# Side-chain replacements in a minibinder against a FeoA-like protein

The target is the ferrous iron transporter FeoA-like domain-containing protein from unclassified Luteitalea.

Target sequence: MAKHAVSPAPSGVAQPAGSPIPLSSLRDGAIARFKATAELDPASCDLLRALGLTRECQLTLCKAGEPCIVQVRSTRIGLSQAVANGIMVVPESHEG

Starting binder sequence: SLLREVYEALKEYYRNHGAEPDIIEDLLAYAFYFIMNNVPKVGLKEAKEARKEIRKIFEEVMEENPGESDEEVAEKFLEKVEEAAQ

Predicted starting complex, target first:
């Protein structure tokens, strides 16, 4: 039993295996970690960094929509759907 | 000016959302959203300066009004943004 427990069991089913998805695909209340920007112009990337969106920061999608409201630490950030589509995140889910 | 446009956008947002909890923080979030949407039109330099001014005003209002309701603080924030926008 213990020596054969290294196989990817059901506990890996809900695990986000490091495949980033667009921030715009998260549901209200979802928690994720910022990974990268994709297909955003450098000016938008610089503004996002200045707003606190940095590598590996945890974020929460507070409200989907236009703008979507995202919380990073204690700060709320409003993002257009176009920008949110270019923000790649890894959802954080944890089975009990 | 970009600040004038930001003021008008914030005023409309406040009209629609002013009674909601966390309105002062959501106004700041909305202002930055509006500015980011305007980067192609005004360029990054003007956008960064507008963001800096808005954040400065937000910090001043929060510091000057400890203990006030979110609604009272939000109204003072709007007043100061209007002043900066001329």

All structures and binding effects described here are computational predictions, with no experimental measurement behind them.

## 1. Y33L

Y33L is expected to hurt binding severely. Tyr33, in binder helix 2, hydrogen-bonds to target Glu66 and packs against Glu66, Pro67, Gly78, Leu79 and Ser80. With leucine, no reliable bound arrangement emerges, probably because it lacks both the broad ring and the hydroxyl. The starting design remains the current lead.

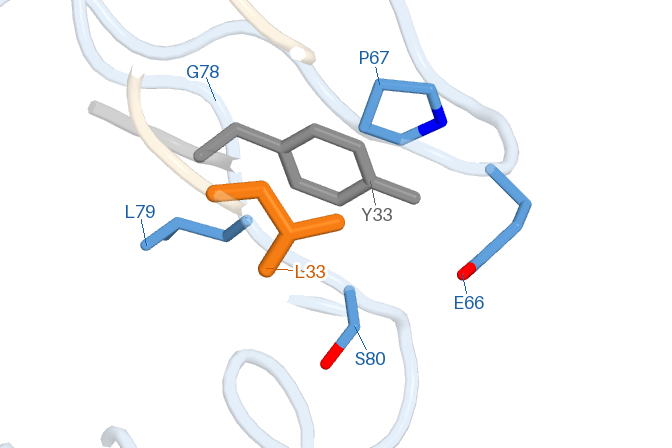
Y33L, with the old side chain in gray, the new one in orange, and target Glu66, Pro67, Gly78, Leu79 and Ser80 in blue. Throughout, dashed lines are the polar contacts of just the one model drawn; the text goes by what most predictions agree on, which may be fewer bonds.

## 2. K48Y

K48Y leaves predicted binding essentially unchanged. Lys48, in binder helix 3, rests against target Leu47. Tyrosine keeps this contact, reaches Ala50 and hydrogen-bonds to the Asp46 backbone, while binder Asp26 gains a salt bridge to target Lys63. These additions bring no net benefit, and lysine stays.

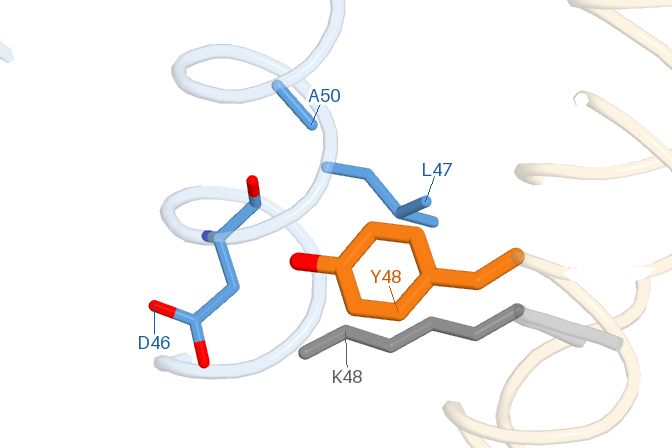
K48Y beside target Asp46, Leu47 and Ala50.

## 3. R55P

With R55P, the modelled interface deteriorates sharply. Binder Arg55 only grazes target Leu51, yet the proline variant cannot be placed on the target with confidence. Proline lacks a backbone amide hydrogen and may distort helix 3.

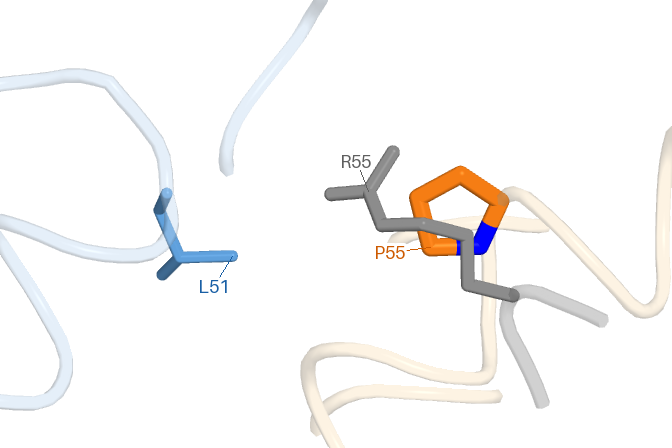
R55P near target Leu51, with the variant superimposed on the earlier design's pose.

## 4. L2F

The L2F variant is expected to be a much stronger binder and becomes the current lead. Neither residue at this helix 1 position makes lasting contact with the target. Binder Asp26 gains a salt bridge to target Lys63, but that also appeared without benefit in trial 2, so the contacts do not explain the gain. Altered packing within the binder is one possibility.

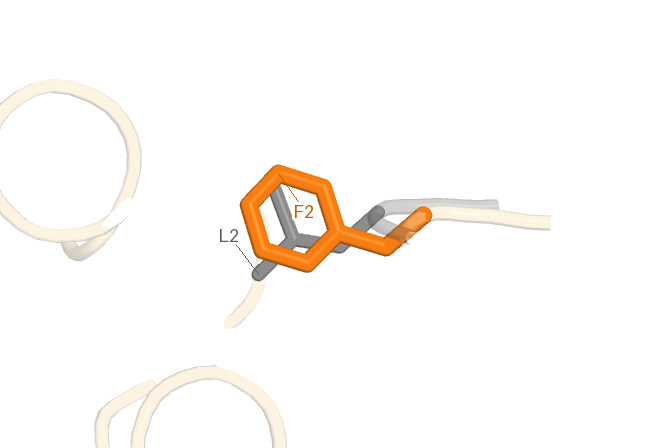
L2F, with no target residue close enough to be drawn.

## 5. R51S

R51S is expected to help and is carried forward. In the current lead, Arg51 of helix 3 hydrogen-bonds to the backbone of target Leu47 and lies against target Leu51; serine only brushes these residues. Binder Phe32 gains contact with target Thr75, while binder Tyr30 leaves target Pro67. Removing a bulky, charged group beside the target's leucines may let the binder settle more favorably.

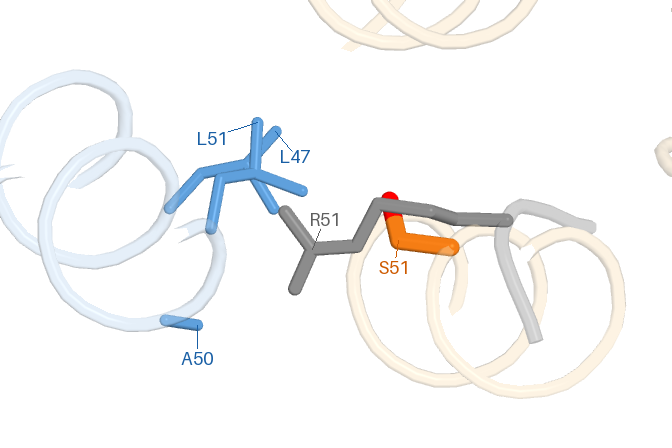
R51S beside target Leu47, Ala50 and Leu51.

## 6. N37S+K48N

The modelled interface deteriorates greatly with N37S+K48N, and neither replacement is kept. Binder Asn37, in helix 2, loses its marginal contact with target Ser80. Binder Lys48 now forms a salt bridge with target Asp46, whereas the shorter, neutral asparagine merely skims Leu47. The lost charge pair is a plausible cause, although this trial cannot separate the replacements.

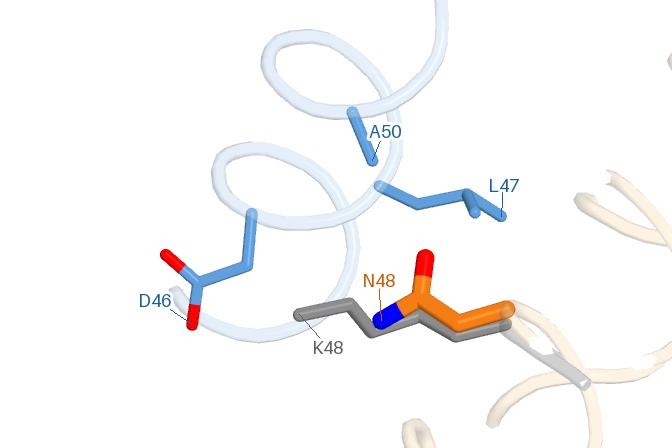
K48N beside target Asp46, Leu47 and Ala50.

## 7. R55I

R55I is expected to weaken binding considerably. In the current lead, binder Arg55 hydrogen-bonds to target Thr75 and the backbone of target Leu51. Isoleucine, shorter and nonpolar, makes no stable contact, and binder Phe32 loses its packing against target Thr75 and Ile77. Arginine therefore seems to secure this edge of the interface and is retained.

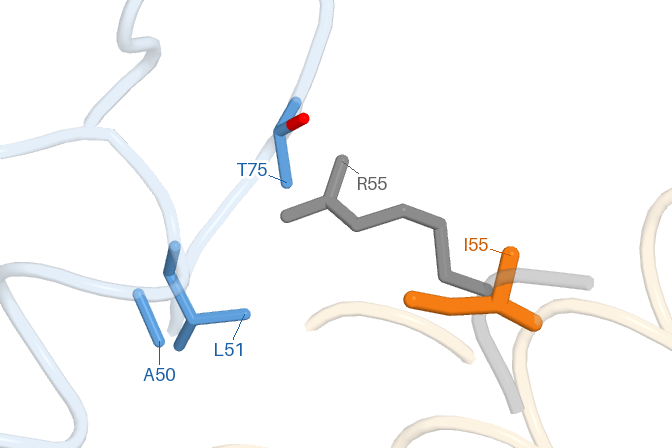
R55I near target Ala50, Leu51 and Thr75.

## 8. K48G

The K48G variant is expected to be a far weaker binder. Glycine gives up the salt bridge to target Asp46, hardly meets Leu47 and may also loosen helix 3. Together with the tolerated tyrosine and the disfavored asparagine-containing variant, this suggests that binder position 48 needs a side chain long enough to engage the target helix.

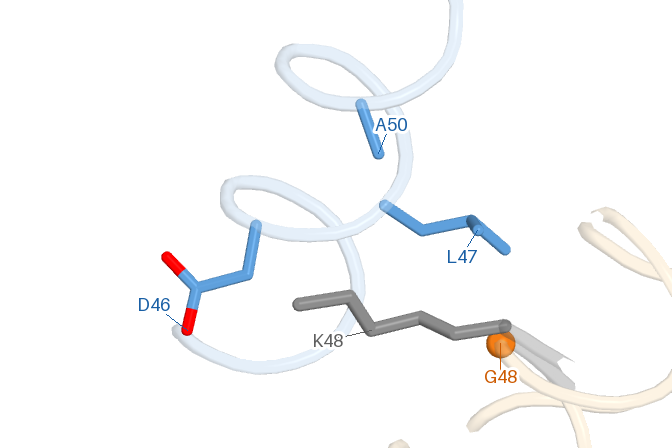
K48G beside target Asp46, Leu47 and Ala50.

## 9. A29E

A29E is expected to hurt badly. Ala29, in binder helix 2, fits against target Ile69, Arg76 and Ile77, close enough for a backbone-to-backbone hydrogen bond with Gly78. The glutamate variant yields no dependable complex. This snug, partly hydrophobic site probably cannot accommodate a larger, charged group, even with target Arg76 nearby.

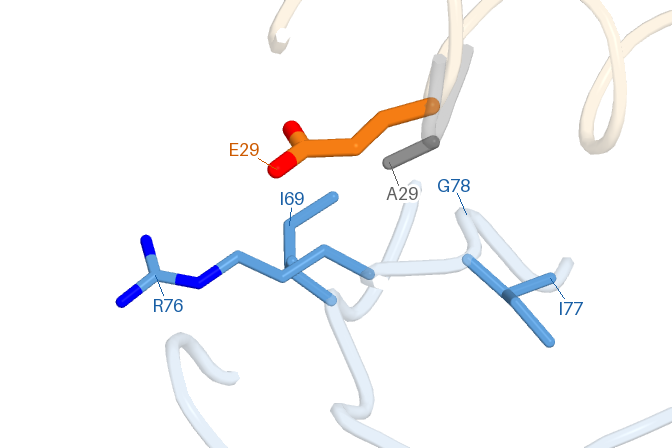
A29E against target Ile69, Arg76, Ile77 and Gly78.

## 10. S51A

S51A makes no appreciable difference to the modelled interface, so serine stays. Both residues sit at the margin of target Leu47 and Leu51. The hydroxyl appears dispensable, supporting the idea that the gain in trial 5 comes from removing arginine.

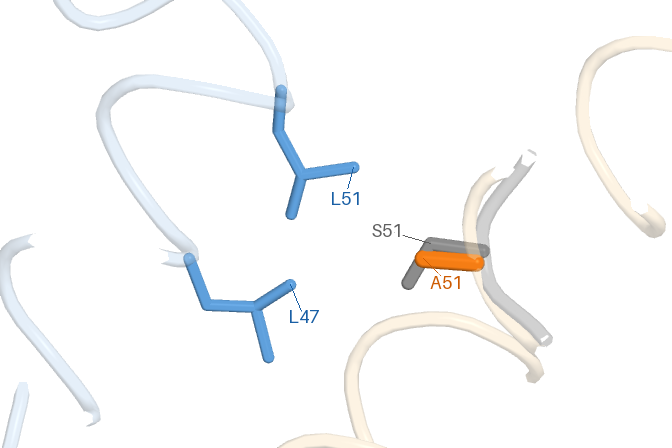
S51A near target Leu47 and Leu51.

## 11. F32R+K48E

F32R+K48E is expected to produce a much weaker binder. Phe32, in helix 2, covers target Leu51, Thr75 and Ile77, whereas arginine makes only glancing contacts. Glutamate at binder position 48 loses the salt bridge to target Asp46 and may be repelled by it.

Binder Ala29 also loses its backbone hydrogen bond, and binder Leu44 leaves target Ala43 and Asp46. New contacts from binder Glu20 to target Lys63 and binder Tyr30 to target Pro67 do not compensate. Either replacement could account for the decline.

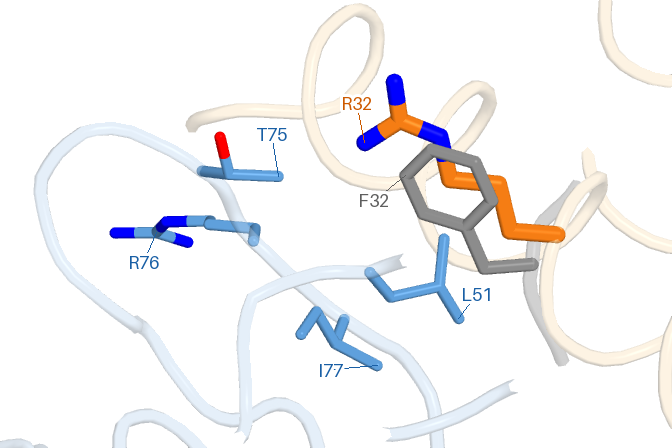
F32R near target Leu51, Thr75, Arg76 and Ile77.

## 12. L44I

Predicted binding holds steady with L44I, and leucine is retained. At this helix 3 position, both isomers pack against target Ala43, Asp46 and Leu47, suggesting that the site tolerates either branching pattern.

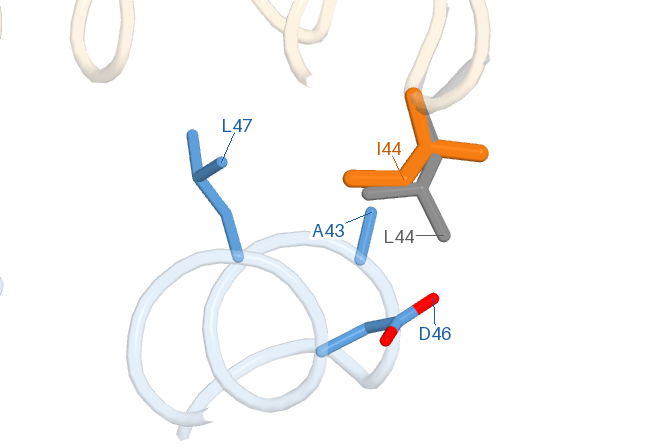
L44I against target Ala43, Asp46 and Leu47.

## 13. L44Q

L44Q is expected to hurt. Glutamine still meets target Ala43 and Asp46 and adds a hydrogen bond to Asp46, but it loses the packing on Leu47. Because isoleucine preserves both that packing and predicted binding, hydrophobic coverage appears more valuable here than the polar bond.

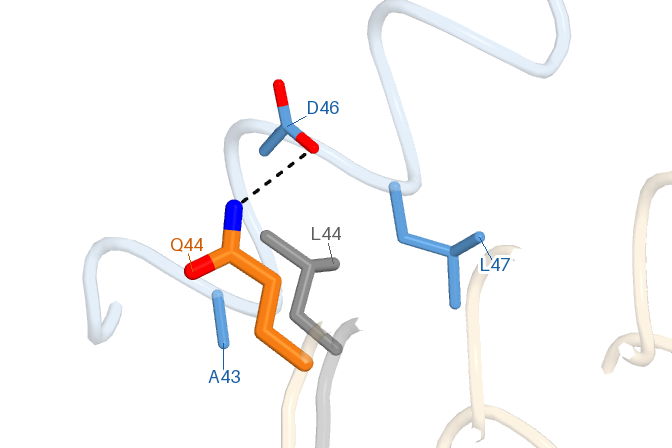
L44Q beside target Ala43, Asp46 and Leu47.

## 14. I35M

The modelled interface deteriorates substantially with I35M. Ile35, in binder helix 2, only just reaches target Leu47, and methionine makes no persistent contact. The binder shifts, separating its Phe32, Met36 and Leu44 from target Thr75, Leu47 and Asp46, respectively. Isoleucine may hold these neighbors in position better than flexible methionine does.

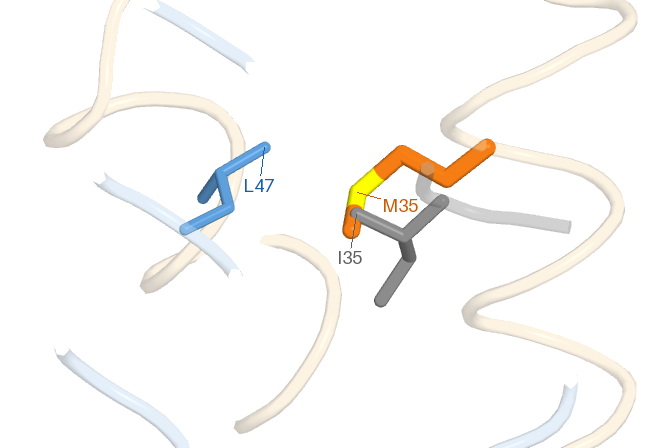
I35M near target Leu47.

## 15. L28I

L28I is expected to give a weaker binder. Both side chains lie in helix 2 at the fringe of target Thr75 and Arg76, so the contacts offer no explanation. Isoleucine branches nearer the backbone and may suit the helix less well.

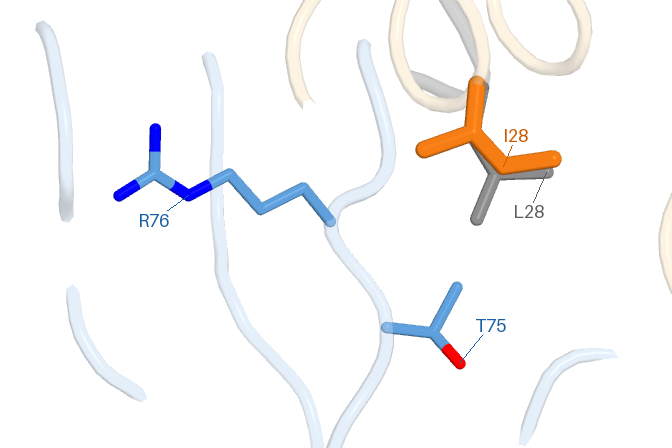
L28I near target Thr75 and Arg76.

## 16. Y33I

Y33I is expected to be highly detrimental. As with leucine in trial 1, no credible docked structure is obtained. Hydrophobicity alone seems insufficient to replace tyrosine's hydrogen bond to target Glu66 and its broad packing on Pro67 and Gly78 through Ser80. These variants do not distinguish the ring's contribution from the hydroxyl's.

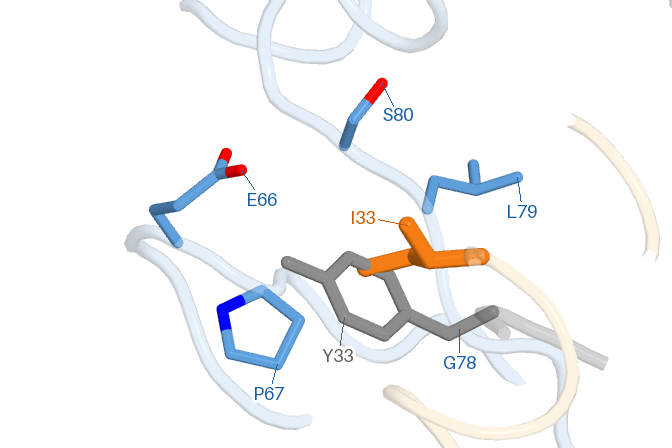
Y33I beside target Glu66, Pro67, Gly78, Leu79 and Ser80.

## 17. D22S+D26Y

With D22S+D26Y, predicted binding falls steeply. Binder Asp22, in a loop, and Asp26, in helix 2, each form a salt bridge with target Arg76. Serine loses contact, while tyrosine packs on target Ile69 and Arg76 and hydrogen-bonds to the latter. Binder Tyr30 also gains packing on target Pro67 and Ile69. These neutral contacts apparently cannot replace the charge pairing, though each aspartate's share is unresolved.

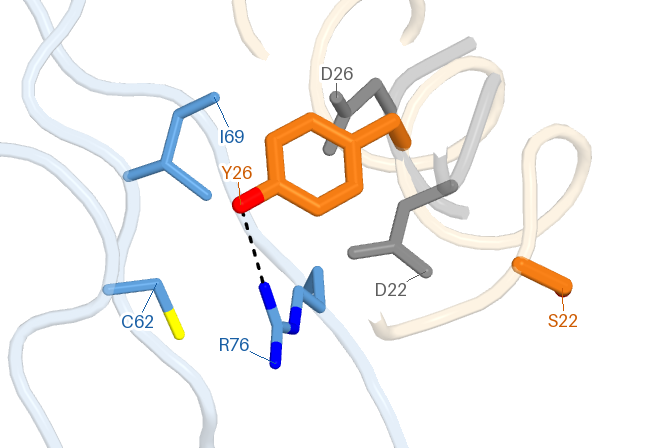
D22S+D26Y near target Cys62, Ile69 and Arg76.

## 18. M36L+V39L

The modelled interface improves with M36L+V39L, and both helix 2 replacements are kept. Binder Leu36 preserves methionine's packing on target Leu47 and Leu48 but gives up Leu79. Where binder Val39 scarcely reached target Ala43 and Leu47, the longer leucine packs on both and on Ser44. Fuller coverage of this target helix may explain the gain, although neither replacement is tested alone.

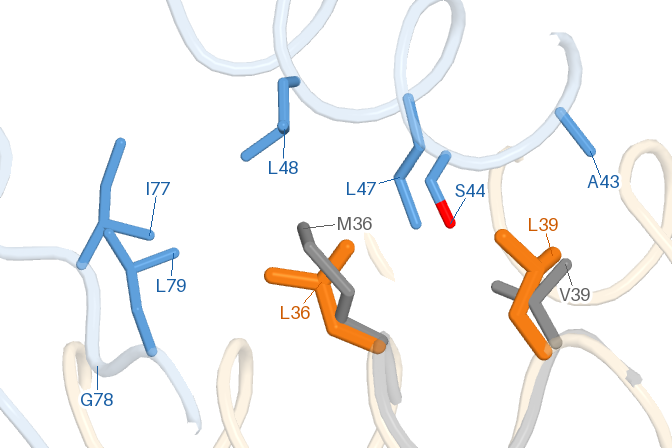
M36L+V39L with target Ala43, Ser44, Leu47, Leu48, Ile77, Gly78 and Leu79.

## Final design and target preferences

The best design overall carries L2F+M36L+V39L+R51S. Its interface is modelled with confidence, and it is expected to be a much stronger binder than the starting design.

Final binder sequence: SFLREVYEALKEYYRNHGAEPDIIEDLLAYAFYFILNNLPKVGLKEAKEASKEIRKIFEEVMEENPGESDEEVAEKFLEKVEEAAQ

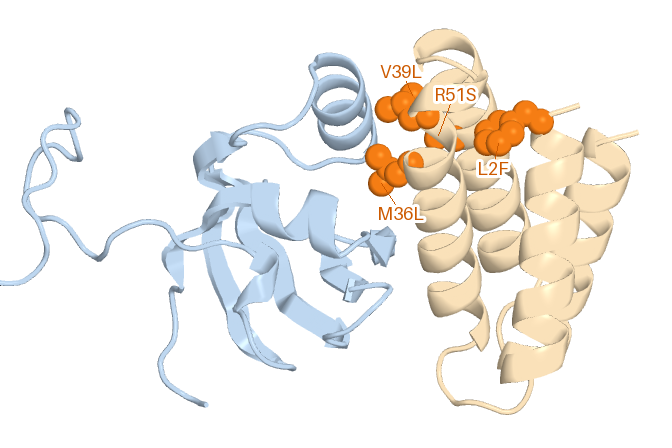
The final complex, with the target in pale blue, the binder in pale orange and side chains that differ from the start as orange spheres.

The predictions favor a binder whose helix 2 lies closely against the target, with small Ala29 beside target Ile77 and Gly78, and Tyr33 spanning target Glu66 to Ser80 across the folded surface. Hydrophobic side chains at binder positions 32, 36, 39 and 44 cover the target's nonpolar patch around Ala43, Leu47, Leu48, Leu51 and Ile77.

Around this center, the favored polar partners are binder Asp22 and Asp26 for target Arg76, with Asp26 also reaching Lys63; binder Lys48 for target Asp46; and binder Arg55 for target Thr75 and the Leu51 backbone. Binder position 51 does better small, while Phe2, Leu28 and Ile35 are preferred despite little or no target contact.

The predictions disfavor leucine or isoleucine at binder position 33, glutamate at 29, glutamine at 44, glycine at 48, and proline or isoleucine at 55. Combined replacements also argue against introducing arginine at 32 together with an acid at 48, or removing both aspartates that face target Arg76.